User: A tryptophan on a strand stands out in this mostly helical site on a plasmid stabilization system protein from Bacteroidota. The binder is a 75-residue minibinder.

Target: MTKKIIWSPDAESDFATILEYLELKWGNRITSRFINKVDDSIELILEDPKIFPLINEEMQIRKSVITKQNTLFYRENEDKIEIVRLFDTRQDPKKLIFEKKE

Starting binder: MKPFSEYAREFYRENGGRLPIIVALADSYSDPEVQEVMREVYEELRRRSGGRIDPVALLSELLRRVREFEERRRQ

Co-folded model of the target and the binder:
């Protein structure tokens, strides 16, 4: 079973911001390890989209903890898996907003 | 001319089916101008490396160059 993975604009911006911060602050080695952790999570989701806990039943959002500070949020639709946010958990939880598809 | 989404799938297969994040990014951008930016990054890195691209370096450069392109045309 191979579904497409699609990154929402918010998730892309989240990811770019984290990578830029890590490159500046910690260098390429730490940044590379973070990217590998995100990729490992995506591989697991592709093999079993329901592997991580559901946190919002109405929107069907699941979360995968990447690091202590960063959590990947995604949902499965009939023909794709959408990465909806890659959120720094130290931020105000009210800023964690999920865009509706429709 | 091939869109980057085709190059991304070739890259994924050549790396033993790893780094789905690069394929996912390629699939997320349908804008031809963004696809062209990504293609330029891929070809540039491929040329520098002699055909073997570090997957992490590709991802980092893709995100940086697309962000720069989108920021420039929004201003």
């Amino acid at each position: 079973m191979t579904k497409k993975i699609i990154w929402s604009p918010d998730a892309e911006s989240d990811f770019a911001t984290i990578l830029e911060y890590l490159e500046l602050k910690w260098g390429n080695r730490i940044t590379s390890r973070f990217i590998n952790k995100v990729d490992d999570s995506i591989e697991l989701i592709l093999e079993d989209p329901k592997i991580f806990p559901l946190i919002n039943e109405e929107m069907q959002i699941r979360k995968s903890v990447i690091t202590k500070q960063n959590t990947l949020f995604y949902r499965e639709n009939e023909d794709k898996i959408e990465i909806v946010r890659l959120f720094d958990t130290r931020q105000d939880p009210k800023k964690l907003i999920f865009e509706k598809k429709e | 001319m091939k869109p980057f989404s085709e190059y991304a799938r070739e890259f994924y297969r050549e790396n033993g089916g790893r780094l789905p994040i690069i394929v996912a990014l390629a699939d997320s951008y349908s804008d031809p101008e963004v696809q062209e930016v990504m293609r330029e990054v891929y070809e540039e890195l491929r040329r520098r490396s002699g055909g073997r691209i570090d997957p992490v370096a590709l991802l980092s450069e893709l995100l940086r160059r697309v962000r720069e392109f989108e920021e420039r045309r929004r201003q």

How should I read the comparisons?

Model: The structures are computed rather than measured, so every effect on binding is a prediction too. Each design is compared with the parent, the best design so far.

User: What does G17D do in the binder's loop?

Model: It is computed to be neutral. Neither glycine nor aspartate gives a reliable placement on the target, so there are no contacts to compare. The start remains the parent.

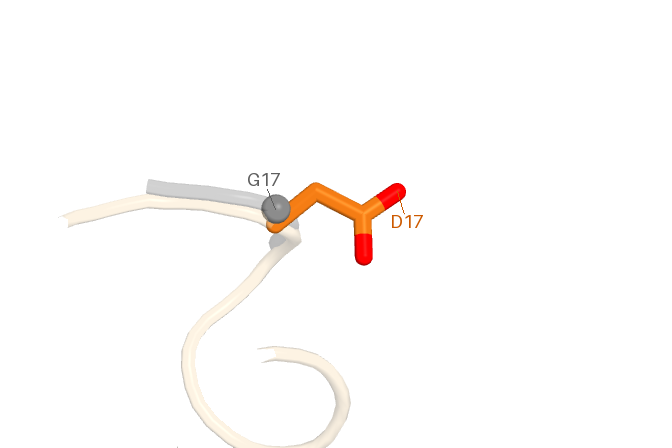
G17D, with the old side chain gray and the new one orange; target residues, blue in close-ups, are too distant to appear here. Throughout, dashed lines are the polar contacts of just the one model drawn; the text follows the consensus of the predictions, so the two can differ.

User: And D27F, in helix 2?

Model: That is a predicted loss, and it is dropped. An aromatic ring replaces a small acid, but with neither version docked convincingly, contacts cannot say why.

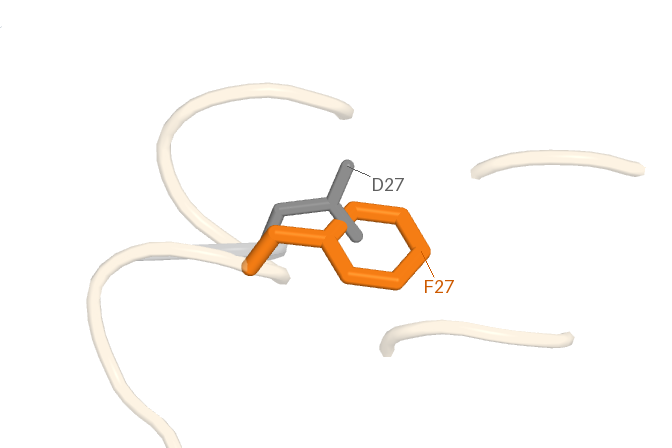
D27F, with the old binder laid onto the new pose and no target residue near enough to draw.

User: What about A24L, in the same helix?

Model: It is computed to be unfavorable, so alanine stays. Leucine adds bulk, but the binder's position is too uncertain to identify a cause.

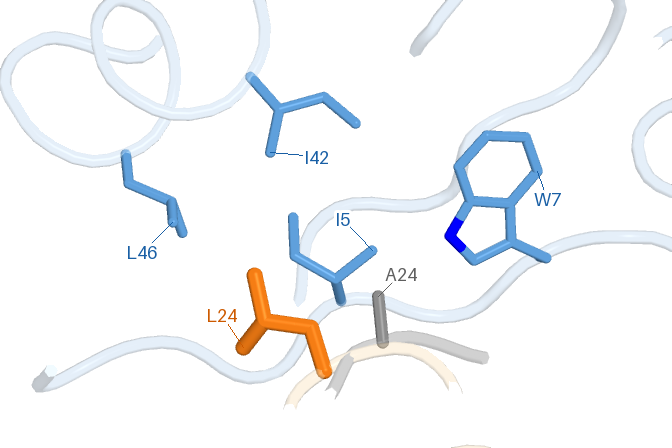
A24L with target I5, W7, I42 and L46.

User: How does V56S in helix 4 fare?

Model: The prediction is essentially unchanged. Trading a nonpolar side chain for a hydroxyl leaves the docking unresolved, and the parent stands.

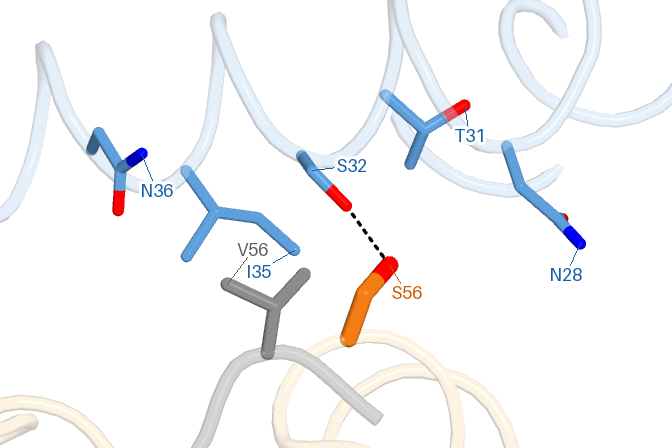
V56S with target N28, T31, S32, I35 and N36.

User: And R67K, further along that helix?

Model: It is also computed to be neutral. The binder now has a placement, with lysine grazing target S13, A16 and T17, but this charge-preserving edit is not kept.

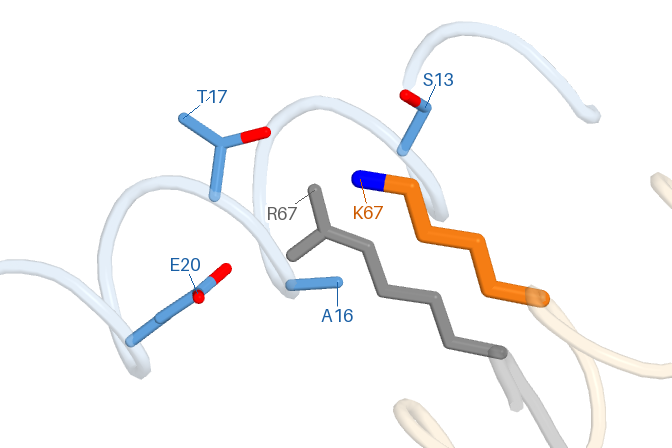
R67K with target S13, A16, T17 and E20.

User: What happens with L19Y, in the loop before helix 2?

Model: It is a predicted gain and becomes the parent. The previously unplaced binder settles with Y19 just brushing target N36 and D39. A ring with a hydroxyl may suit this polar patch, though such light contact hardly explains the result.

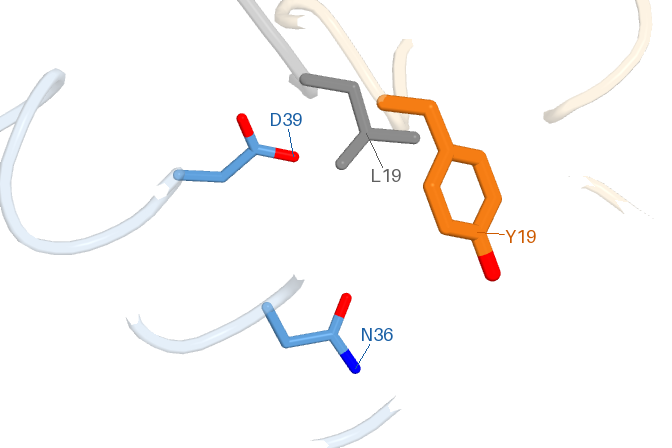
L19Y with target N36 and D39.

User: What about L59F in helix 4?

Model: No real change is predicted, and leucine stays. It rests against target F15, L19 and I35, whereas phenylalanine keeps only I35. Elsewhere, binder Y19 gains packing on target I35 and a backbone hydrogen bond to D39, while binder L25 shifts from target E12 to W7. These changes may cancel out.

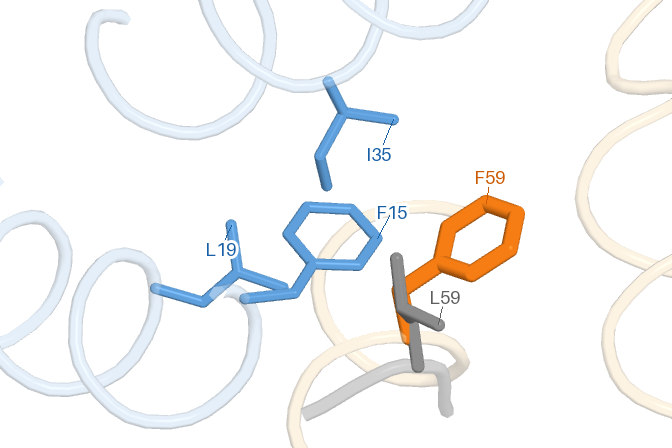
L59F with target F15, L19 and I35.

User: And P20L, at the start of helix 2?

Model: This is a large predicted gain, carried forward. Proline lies against target D39; leucine hydrogen-bonds to it through the backbone and packs against target I42 and E43. Binder Y19 adds contact with target I35 and a backbone bond to D39, and binder I21 adds a backbone bond to target W7. Proline lacks an amide hydrogen, so replacing it plausibly lets the target's aspartate cap the helix more fully.

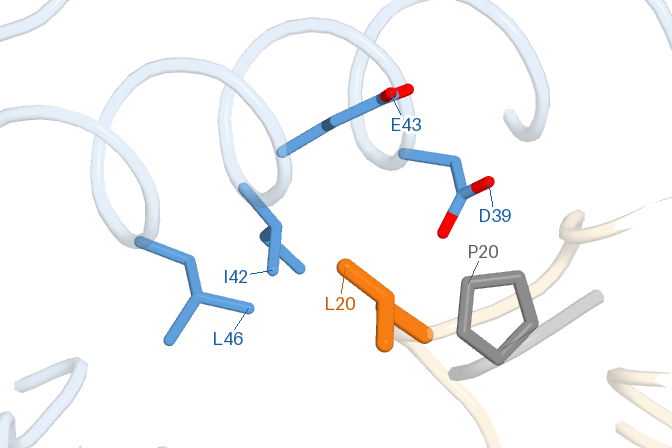
P20L with target D39, I42, E43 and L46.

User: What does R18M do in the adjoining loop?

Model: It is computed to be strongly unfavorable. Arginine hydrogen-bonds to target N36 and forms salt bridges with D39 and D40; with methionine, no dependable complex emerges. Positive charge appears important beside this acidic patch, and R18 stays.

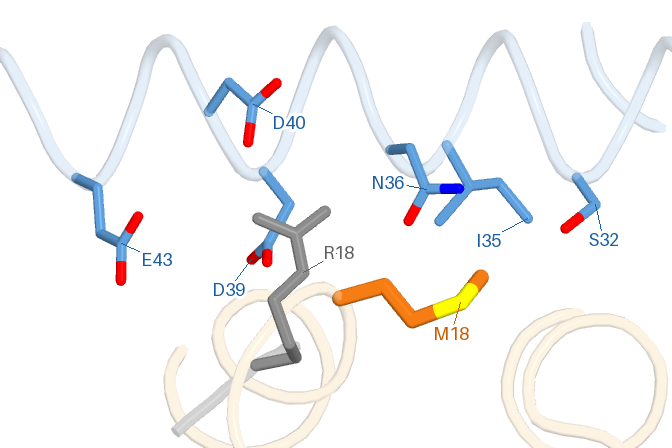
R18M with target S32, I35, N36, D39, D40 and E43.

User: How does L20F compare?

Model: It is predicted to be level with the parent, which stands. Phenylalanine keeps the backbone bond to target D39 and contact with I42, exchanging E43 for I5 and L46. Binder Y12 gains a hydrogen bond to target E43, but binder R18, I21 and R67 lose polar links to target N36, W7 and E20, respectively. Either hydrophobic residue seems acceptable.

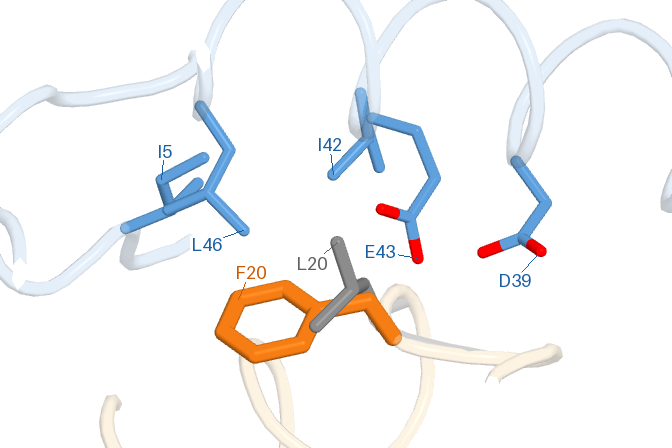
L20F with target I5, D39, I42, E43 and L46.

User: And I21V, next along helix 2?

Model: The edit is computed to be favorable and joins the parent. Both residues nestle among target W7, F15, V38, D39 and I42, with backbone bonds to W7 and D39. The unchanged contacts do not explain the gain; perhaps valine, one carbon smaller, fits more easily.

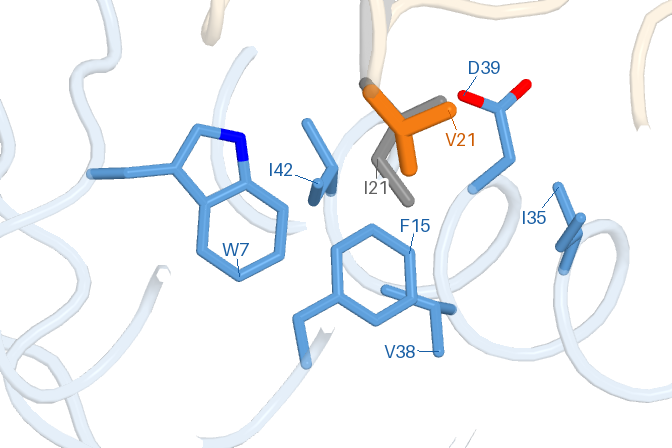
I21V with target W7, F15, I35, V38, D39 and I42.

User: What about V21W?

Model: A large loss is predicted, so valine stays. Tryptophan lies against target I35 and D39 and keeps the backbone bond to D39, but gives up W7, F15, V38 and I42. Binder Y19 also comes off target I35. The indole is probably too big for the pocket.

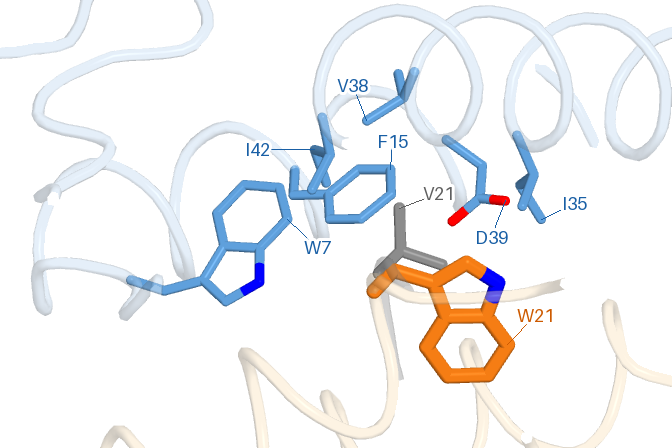
V21W with target W7, F15, I35, V38, D39 and I42.

User: What does D27F do on this parent?

Model: Here it is computed to be strongly unfavorable, and is discarded. Aspartate sits against target K4, while phenylalanine leaves the binder without a credible placement. An acid likely suits that lysine, although no salt bridge is modeled.

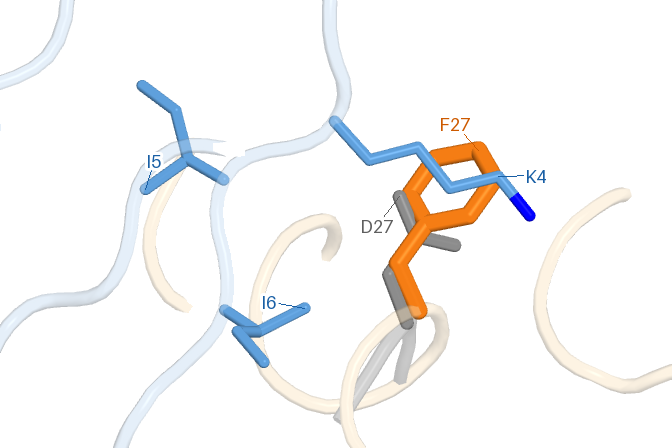
D27F laid onto the earlier design's pose, with target K4, I5 and I6.

User: And Y19N, back in the loop?

Model: That brings a large predicted loss. Asparagine preserves the backbone bond to target D39 but loses the packing against I35, suggesting that the ring matters. Leucine also fares worse here, so hydrophobicity alone seems insufficient. Tyrosine is retained.

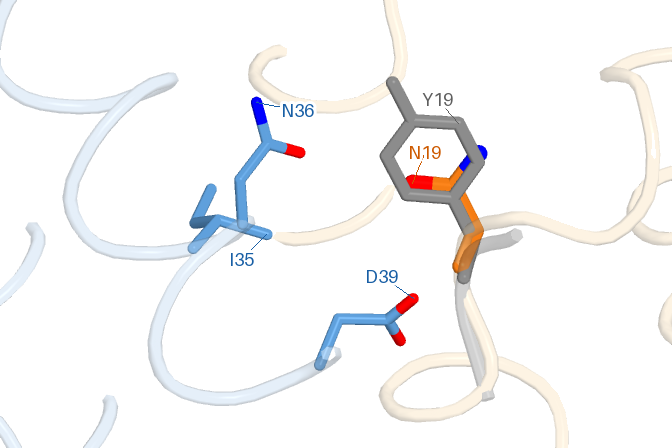
Y19N with target I35, N36 and D39.

User: How does A24E in helix 2 fare?

Model: It is computed to be highly unfavorable and is not kept. Alanine touches target I5; glutamate meets I42 instead. Binder L20 loses target I42, and binder V21 loses target V38 and its backbone bond to W7. New hydrogen bonds from binder Y19 and R67 to target S32 and S13 apparently cannot offset a long, charged residue in nonpolar surroundings.

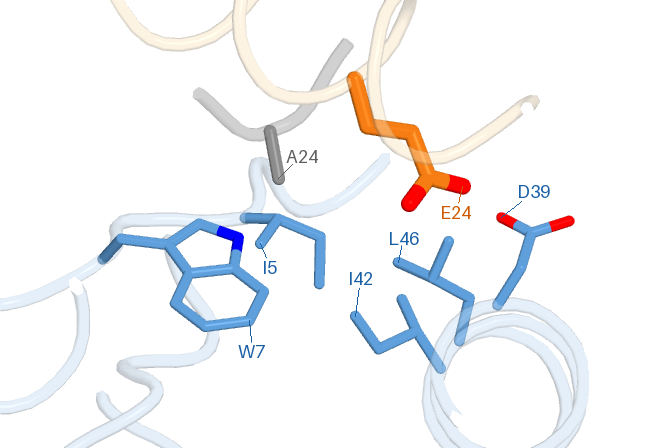
A24E with target I5, W7, D39, I42 and L46.

User: What about L63V in helix 4?

Model: It is a predicted loss, so leucine stays. Leucine spans target E12 and A16, while valine reaches only A16. The shorter reach probably outweighs a new hydrogen bond from binder R67 to the backbone of target S13.

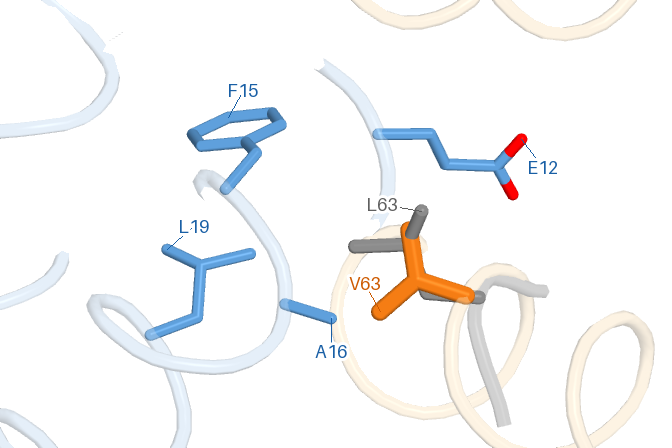
L63V with target E12, F15, A16 and L19.

User: And A24L on the current parent?

Model: The predicted loss is large, and alanine remains. Leucine still touches target I5, and binder Y19 gains a hydrogen bond to target S32, but binder L20 and V21 lose the same contacts as with A24E. Since charged and nonpolar replacements act alike, size is the likely problem.

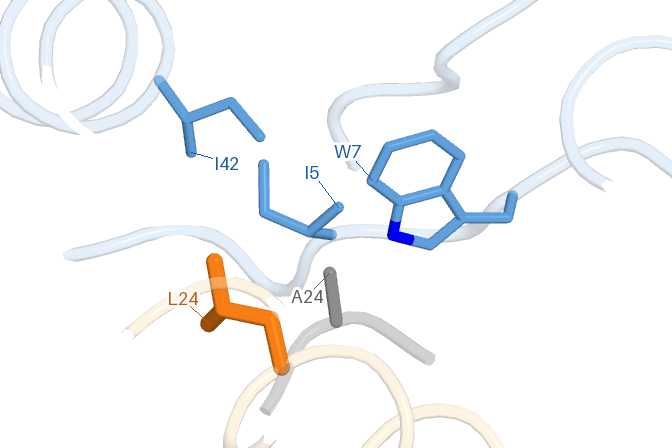
A24L with target I5, W7 and I42.

User: What does S60E do in helix 4?

Model: It is computed to be about neutral, leaving the parent unchanged. Serine's hydrogen bond to target E23 gives way to two negative charges close together. The contacts do not explain why this is tolerated.

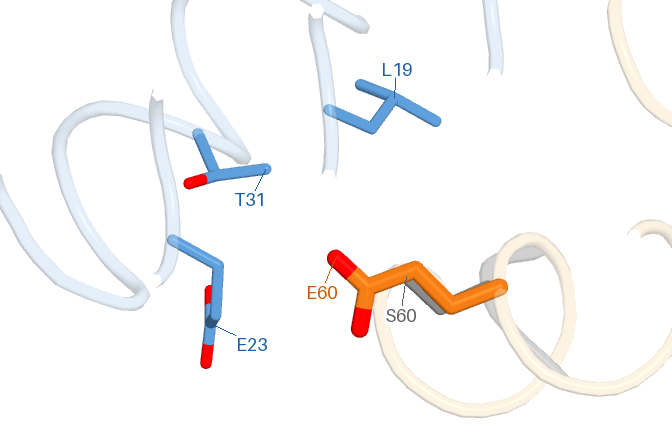
S60E with target L19, E23 and T31.

User: Which design is best overall?

Model: L19Y+P20L+I21V, a large predicted gain over the start, with a confidently modeled interface.

Its sequence: MKPFSEYAREFYRENGGRYLVIVALADSYSDPEVQEVMREVYEELRRRSGGRIDPVALLSELLRRVREFEERRRQ

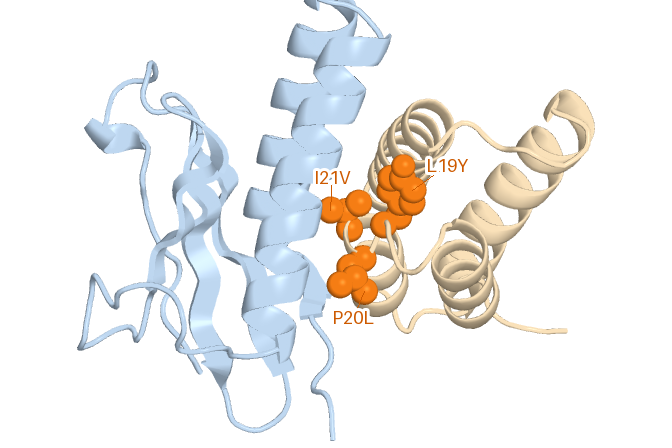
The final complex, with the target pale blue, the binder pale orange and the side chains that differ from the start as orange spheres.

User: What does this target want from a binder?

Model: The predictions favor an interface centered on the start of helix 2, where binder positions 19 to 21 all make backbone hydrogen bonds to target D39. They prefer tyrosine at 19 against target I35, leucine or phenylalanine at 20 against target I42, and valine at 21 in the pocket beside target W7. Nearby, they favor a small alanine at 24, aspartate at 27 beside target K4, and arginine at 18, though its salt bridges are seen in an earlier parent.

Helix 4 supplies a second surface through binder V56, L59, S60 and L63. Leucine's reach is preferred at 63, while 59 tolerates phenylalanine and 60 glutamate. The neutral edit at 56 says little, because that binder has no settled placement.

In the binder, the predictions argue against proline at 20, bulk at 21 or 24, leucine or asparagine at 19, a shorter side chain at 63, and hydrophobic replacements for the charges at 18 and 27.